Researcher: How does a nanobody grip a protein face where greasy side chains lie among polar and charged ones, and burying either kind changes its dealings with water? The target is a galectin-7-like protein from Saccostrea, possibly just one domain of it.

Target: MSREKPVPYSTRVPDGVVPGRSIIIKGMVTADDRFAINLKSGEEFGFHFNPRPSQGCVVMNHCQGGWGPEERIDGSMFQAGQPFEICIHVQPNEYLVFINQNPDPHYFNIRLFPLEKYDELHIDGSVEINEITYA

Starting nanobody: QVQLQESGGGLVQPGGSLRLSCAASGDVSSILVMGWYRQSPGKQRELVATILSDGRTHHVYSVKGRFTISRENAKNAWYLQMNSLKPEDTGVYYCHAFELGLRSSWGQGTQVTVSS

The predicted pose of the binder on its target:
């Protein structure tokens, strides 16, 4: 059953964030400014995935007492009014992000360990959440 | 959909080696990530190692330096070389394919037992 979830949205990932786990978010961009999908522990972000449609990019980072160095990738697939499917696939030393039906993932090397600490899924910004699935 | 068949398990003494094999058939072009998982009695299945379509590999810390995942594209086969085996490595080892469209396929498993 598919239902919109309120944004901002936060939850503990069922059964935790461990190597081999997938978090699949289906949603829609609601405005061109930005939205973010985060794996958090308190105020720390083990993973910050931040599409910015107005800038045509996605910014990825970590936050621990401050933001680390940004990693930027092409974000032209995120446009207001467009649905998306994002899969965060957890590996021992990196997060793999599959976007829509593109078989080539984007990579973010894990900076904060243990990675399992960052088990709060947080989604915020100009986004509508239609479905979250864990595998 | 992909079908997976494991082989190569068995009984081995501590410090010994085994090589597990996973043969894939069906729509193998849909595979994005291949992995080996293991399950001890009474525990949840856990990741051991993965290999991506571009050849990049990942190993969990407890097996790093002892186990090596690899693939042979010509045979649609994946391997887990397990060296310096310990009793805590005992379990059922499963081959897993993460596929385009976010589908998963699992093999039936092969038993690995490390005991003196």
């Amino acid at each position: 059953m598919s239902r919109e979830k309120p944004v901002p949205y936060s939850t503990r990932v069922p059964d935790g964030v461990v190597p081999g786990r997938s978090i699949i978010i289906k949603g829609m961009v609601t405005a061109d400014d930005r939205f973010a999908i985060n794996l958090k522990s308190g105020e720390e972000f083990g993973f910050h995935f931040n599409p910015r449609p107005s800038q045509g990019c996605v910014v990825m980072n970590h936050c621990q007492g401050g933001w680390g160095p940004e990693e930027r990738i092409d974000g032209s697939m995120f446009q207001a009014g467009q649905p998306f499917e994002i899969c965060i696939h957890v590996q021992p030393n990196e997060y793999l992000v599959f976007i829509n039906q593109n078989p080539d993932p984007h990579y973010f090397n894990i900076r904060l360990f243990p990675l399992e600490k960052y088990d709060e899924l947080h989604i915020d910004g100009s986004v509508e959440i239609n479905e979250i699935t864990y595998a | 959909q992909v079908q997976l068949q494991e082989s190569g398990g068995g009984l081995v003494q501590p410090g010994g080696s085994l090589r597990l094999s996973c043969a894939a058939s069906g729509d193998v072009s849909s595979i994005l990530v291949m992995g080996w998982y293991r399950q001890s009695p009474g525990k949840q299945r856990e990741l051991v190692a993965t290999i991506l379509s571009d050849g990049r590999t990942h190993h969990v810390y407890s097996v790093k330096g002892r186990f090596t995942i690899s693939r042979e594209n010509a045979k649609n086969a994946w391997y887990l070389q397990m060296n310096s085996l310990k009793p805590e490595d005992t379990g059922v080892y499963y081959c897993h394919a993460f596929e385009l469209g976010l589908r998963s396929s699992w093999g039936q498993g092969t038993q690995v037992t490390v005991s003196s």

Modeller: The site spans strands bearing the target's Ile24, Cys87, Leu96 and Phe98, alongside Glu85 and Glu94, and loops bearing Pro92, Asn93, Gln101 and Pro103. Numbering is sequential along each chain, with no antibody scheme. However plausible, these structures and binding effects are computed, not measured.

Researcher: Every swap is in the binder. Would Arg56Leu, in CDR2, outcompete the starting design?

Modeller: No, it is predicted to lose by a wide margin. Arg56 forms a salt bridge with the target's Glu94 and lies against its Tyr107. Leucine cannot pair with a carboxylate, which may be why the variant finds no reliable binding position.

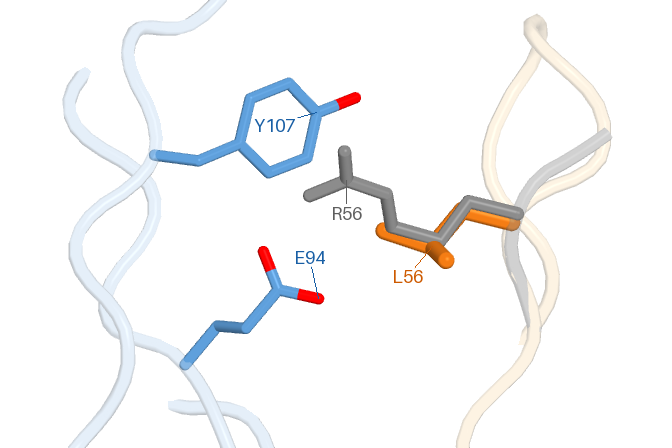
Arg56Leu beside the target's Glu94 and Tyr107, with the old side chain gray, the new one orange and target residues blue. In every panel, a dashed line is a polar contact in that particular model; the text counts only contacts that most of the models share.

Researcher: True or false: Leu100Val, in CDR3, would outperform the starting design.

Modeller: False, it is expected to fall far short. Leu100 rests on the target's Gln101 and Pro103, whereas the valine design has no convincing placement. Valine is shorter and branches close to the backbone, so it may fail to reach that loop.

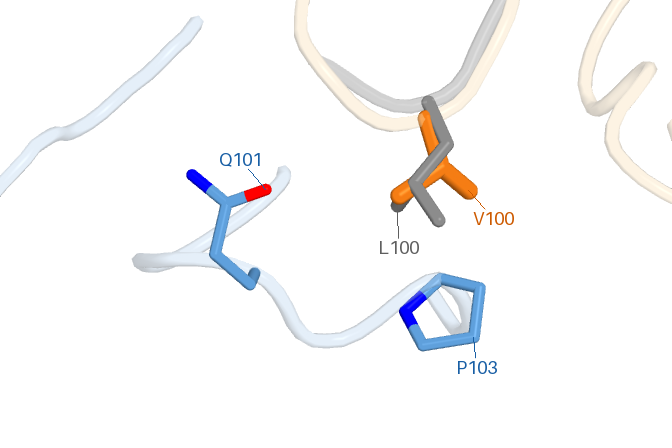
Leu100Val laid onto the earlier design's pose, with the target's Gln101 and Pro103.

Researcher: Is the nanobody a worse binder after Leu102Met, also in CDR3?

Modeller: Yes, much worse in the prediction. Leu102 sits against the target's Ile24, Glu85 and Cys87. Methionine is similarly greasy, yet the modelled complex becomes uncertain, and the contacts don't explain why.

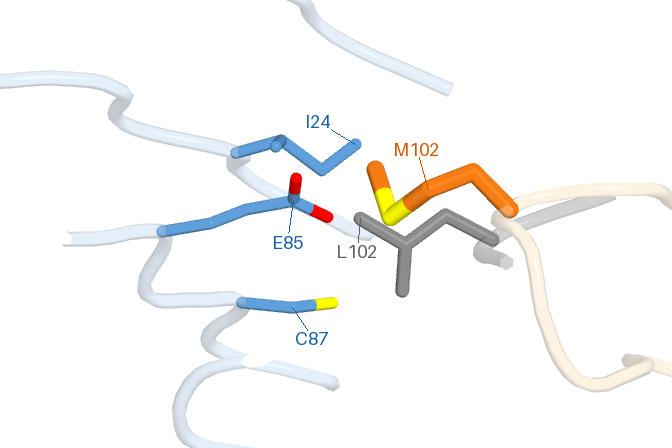
Leu102Met superimposed on the earlier pose, near the target's Ile24, Glu85 and Cys87.

Researcher: Is binding lower or higher after His59Val, in CDR2?

Modeller: Neither; predicted binding is essentially the same. Histidine only grazes the target's Pro92, and so does valine, so there seems little to gain or lose. The starting design remains the best design so far.

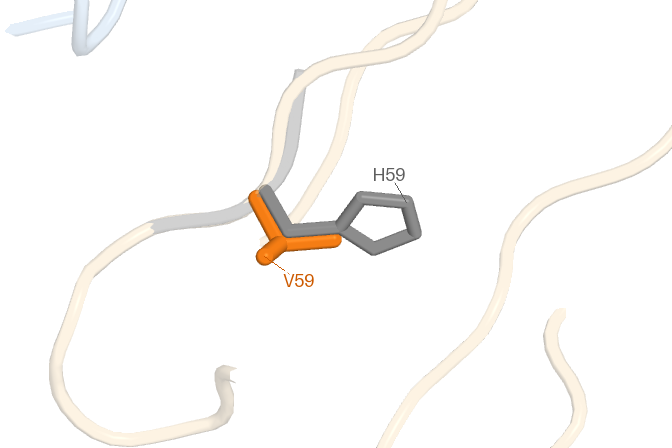
His59Val, with no target residue close enough to be drawn.

Researcher: Would His59Met outcompete it?

Modeller: Plausibly not; the two look evenly matched in the models. Methionine also just brushes the target's Pro92. Elsewhere, the binder's Phe98 loses touch with the target's Cys87, at no evident cost. Position 59 appears tolerant because its side chain hardly takes part.

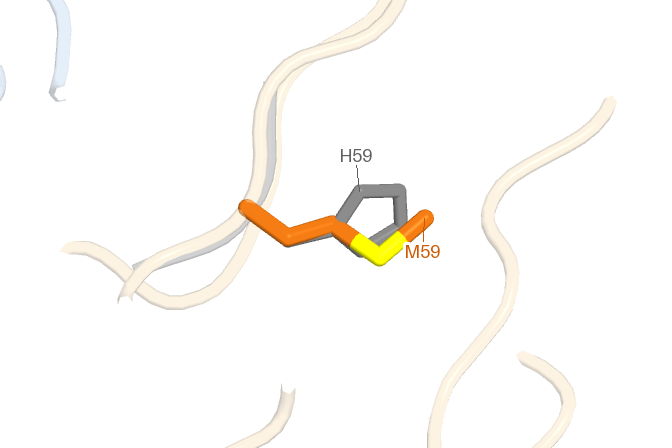
His59Met, with no target residue within drawing range.

Researcher: True or false: Leu32Glu, in CDR1, would outperform the best design so far.

Modeller: False, it is predicted to bind far more weakly. Leu32 covers the target's Phe98 and Pro103, and with glutamate no dependable pose emerges. A carboxylate pressed against those rings would probably shed its water without gaining a polar partner.

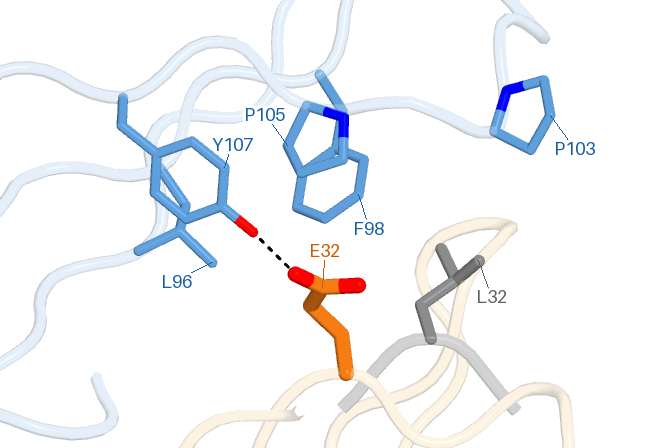
Leu32Glu near the target's Leu96, Phe98, Pro103, Pro105 and Tyr107.

Researcher: Does Leu52Thr, in CDR2, make a worse binder?

Modeller: Yes, computed binding drops sharply. Leu52 meets the target's Leu96, a simple hydrophobic pairing. Threonine is shorter and more polar, so it likely leaves that surface poorly covered, though the variant's placement is too uncertain to show this.

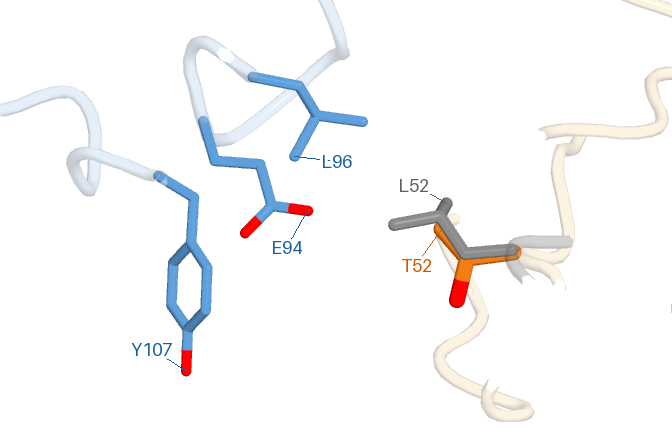
Leu52Thr with the target's Glu94, Leu96 and Tyr107.

Researcher: Is binding lower or higher after Leu32Tyr?

Modeller: Much lower, by the prediction. Leucine's fit against the target's Phe98 and Pro103 gives way to no trustworthy arrangement. Glutamate and tyrosine differ greatly, but both have polar tips and tyrosine adds bulk, so I infer that this spot prefers a compact, nonpolar side chain.

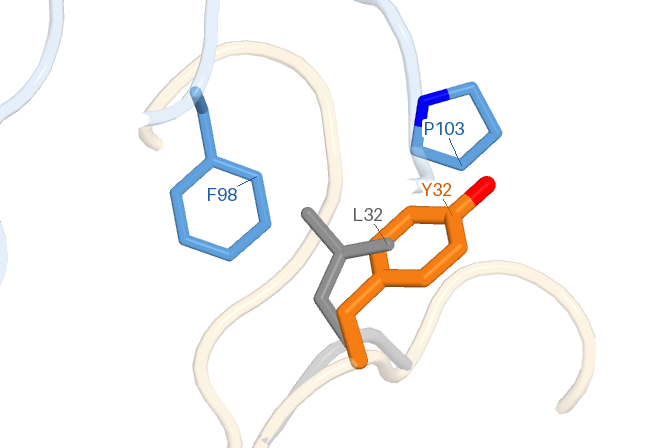
Leu32Tyr beside the target's Phe98 and Pro103.

Researcher: Would Phe98Asp, in the binder's CDR3, outcompete the best design so far?

Modeller: No, it is expected to lose heavily. The binder's Phe98 nestles against the target's Cys87 and the target's own Phe98. Aspartate removes the ring and brings charge to a nonpolar patch, a likely reason the variant has no well-defined docking position. None of these swaps is carried forward.

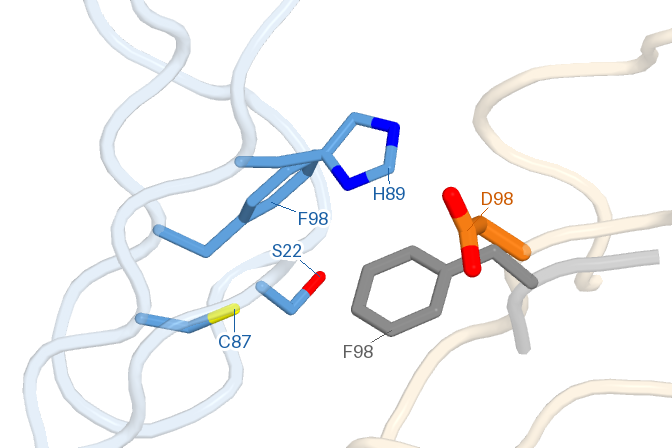
Phe98Asp near the target's Ser22, Cys87, His89 and Phe98.

Researcher: True or false: His58Asp, in CDR2, would outperform the best design so far.

Modeller: True, with a large predicted gain. His58 touches the target's Gln91, Pro92 and Glu94, and hydrogen-bonds to Glu94. Aspartate stays against Pro92 but engages the target's Asn93, hydrogen-bonding to both its backbone and its side chain. The binder's framework Val60 also settles onto Pro92.

Asp58 does lie near the like-charged Glu94, which should be unfavorable. A short hydrogen-bond acceptor apparently suits this loop well enough to outweigh that. The swap is kept.

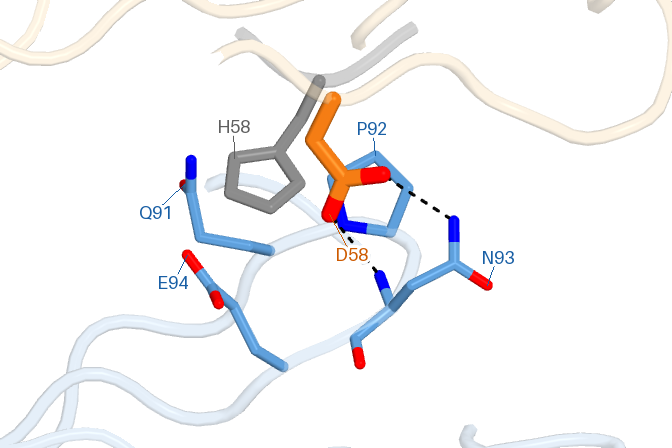
His58Asp with the target's Gln91, Pro92, Asn93 and Glu94.

Researcher: With Asp58 in place, is the nanobody a worse binder after Ser53Arg, in CDR2?

Modeller: No, it is predicted to bind better. Ser53 has no consistent contact with the target, while arginine reaches the target's Pro103. The binder's Leu52 now also leans on the target's Tyr107, and the binder's Asp54 hydrogen-bonds to that tyrosine. Arginine forms no salt bridge, so the benefit plausibly comes from its reach and a better-seated CDR2. This swap joins the best design so far.

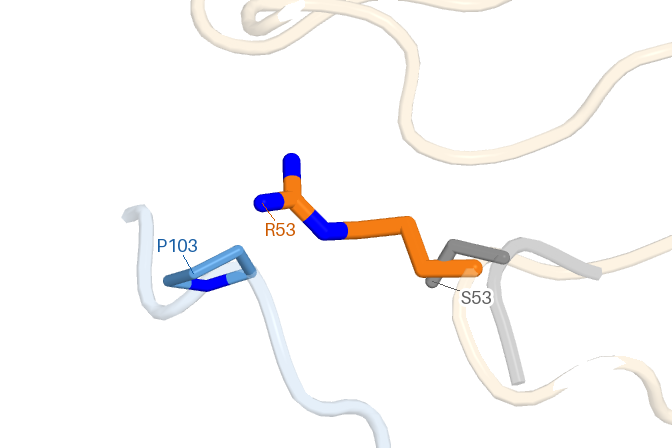
Ser53Arg beside the target's Pro103.

Researcher: Is binding lower or higher after Leu100Arg?

Modeller: Neither; the prediction hardly moves. In this background Leu100 only skims the target's Gln101, and arginine lies against the target's Pro103. The binder's His59 gains a backbone hydrogen bond to the target's Asn93, while the binder's Gly101 loses one to Gln101, so the changes may cancel. Considering valine too, length may matter more here than charge, although the backgrounds differ. Leucine stays.

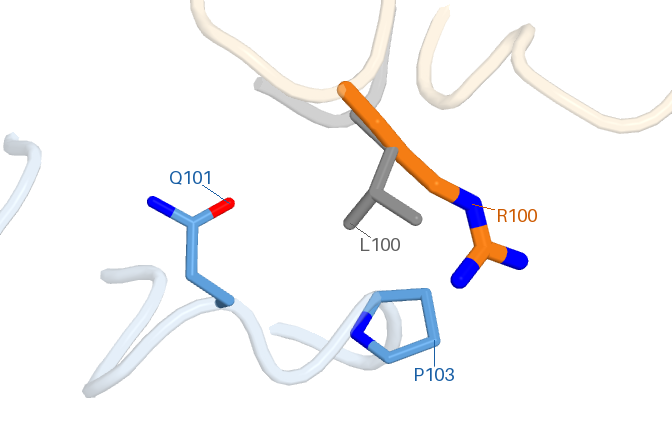
Leu100Arg with the target's Gln101 and Pro103.

Researcher: Would Arg56Lys outcompete the best design so far?

Modeller: Plausibly not; they are modelled as about equal. Lysine preserves the salt bridge to the target's Glu94 but gives up arginine's contact with Tyr107. Set beside the leucine result, this suggests that positive charge is the main job of position 56. Arginine stays.

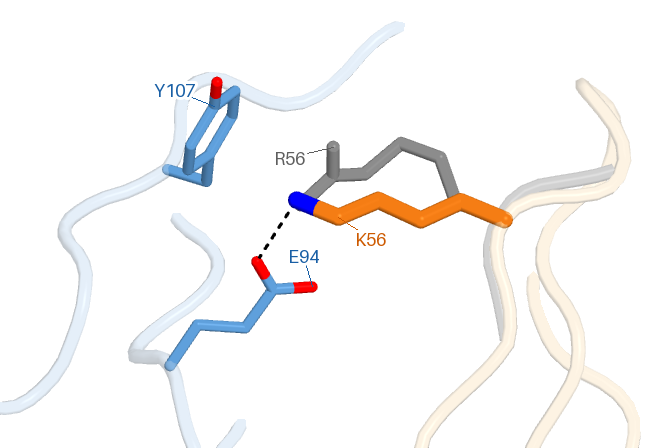
Arg56Lys beside the target's Glu94 and Tyr107.

Researcher: True or false: Leu102Tyr would outperform the best design so far.

Modeller: True, predicted binding improves. Here Leu102 touches the target's Ile24 and Cys87. Tyrosine retains those, extends to the target's Glu85, Phe98 and Gln101, and hydrogen-bonds to the Gln101 backbone. The binder's Phe98 also picks up the target's Ser22. A ring with a polar tip seems suited to this border between greasy and polar surface, and it is carried forward.

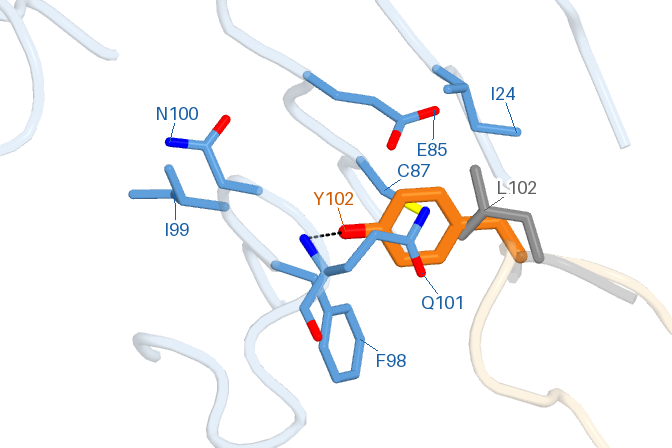
Leu102Tyr among the target's Ile24, Glu85, Cys87, Phe98, Ile99, Asn100 and Gln101.

Researcher: Is that design a worse binder after Tyr102Asn?

Modeller: No, it is expected to bind about the same. Asparagine loses most of tyrosine's packing and its bond to the Gln101 backbone, but still touches the target's Ile24 and hydrogen-bonds to its Glu85. So bulk seems dispensable. Tyrosine and asparagine both offer a hydrogen bond that leucine and methionine do not, which may be the shared advantage, though it doesn't explain methionine's poor showing against leucine. Tyrosine stays.

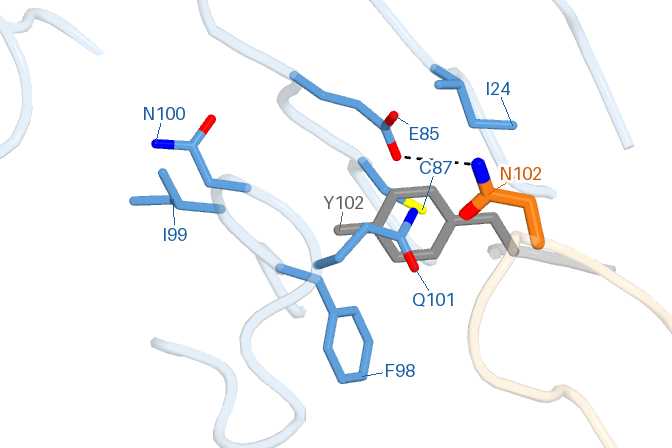
Tyr102Asn among the target's Ile24, Glu85, Cys87, Phe98, Ile99, Asn100 and Gln101.

Researcher: Which design is best overall?

Modeller: Ser53Arg+His58Asp+Leu102Tyr, which has a confidently modelled interface and is predicted to bind far better than the starting nanobody.

Final nanobody: QVQLQESGGGLVQPGGSLRLSCAASGDVSSILVMGWYRQSPGKQRELVATILRDGRTDHVYSVKGRFTISRENAKNAWYLQMNSLKPEDTGVYYCHAFELGYRSSWGQGTQVTVSS

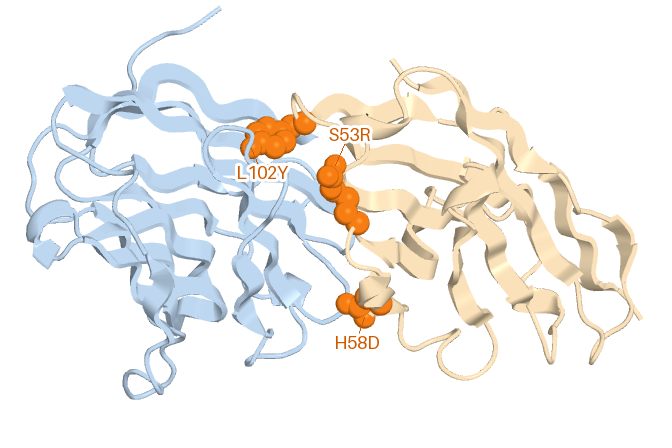
The whole final complex, target pale blue and binder pale orange, with side chains that differ from the start as orange spheres.

Researcher: What does this target want from a binder?

Modeller: The predictions favor a nonpolar center: the binder's Leu32, Leu52 and Phe98 over the target's Leu96, Phe98, Cys87 and Pro103. The binder's Leu47 and Thr50 also make contact, at the target's Pro19, Pro92 and Gln91, but no swap probes them.

Around that center, they favor well-placed polar groups: arginine or lysine at binder position 56 for the target's Glu94, aspartate at 58 for its Asn93, and tyrosine or asparagine at 102 to hydrogen-bond with its Gln101 backbone or Glu85. Arginine at 53 adds reach to Pro103, position 100 accepts leucine or arginine, and 59 seems to matter little.

They disfavor negative charge at binder positions 32 and 98, tyrosine at 32, threonine at 52 and an uncharged leucine at 56. In the starting background they also disfavor valine at 100 and methionine at 102, so even a conservative-looking swap needs checking.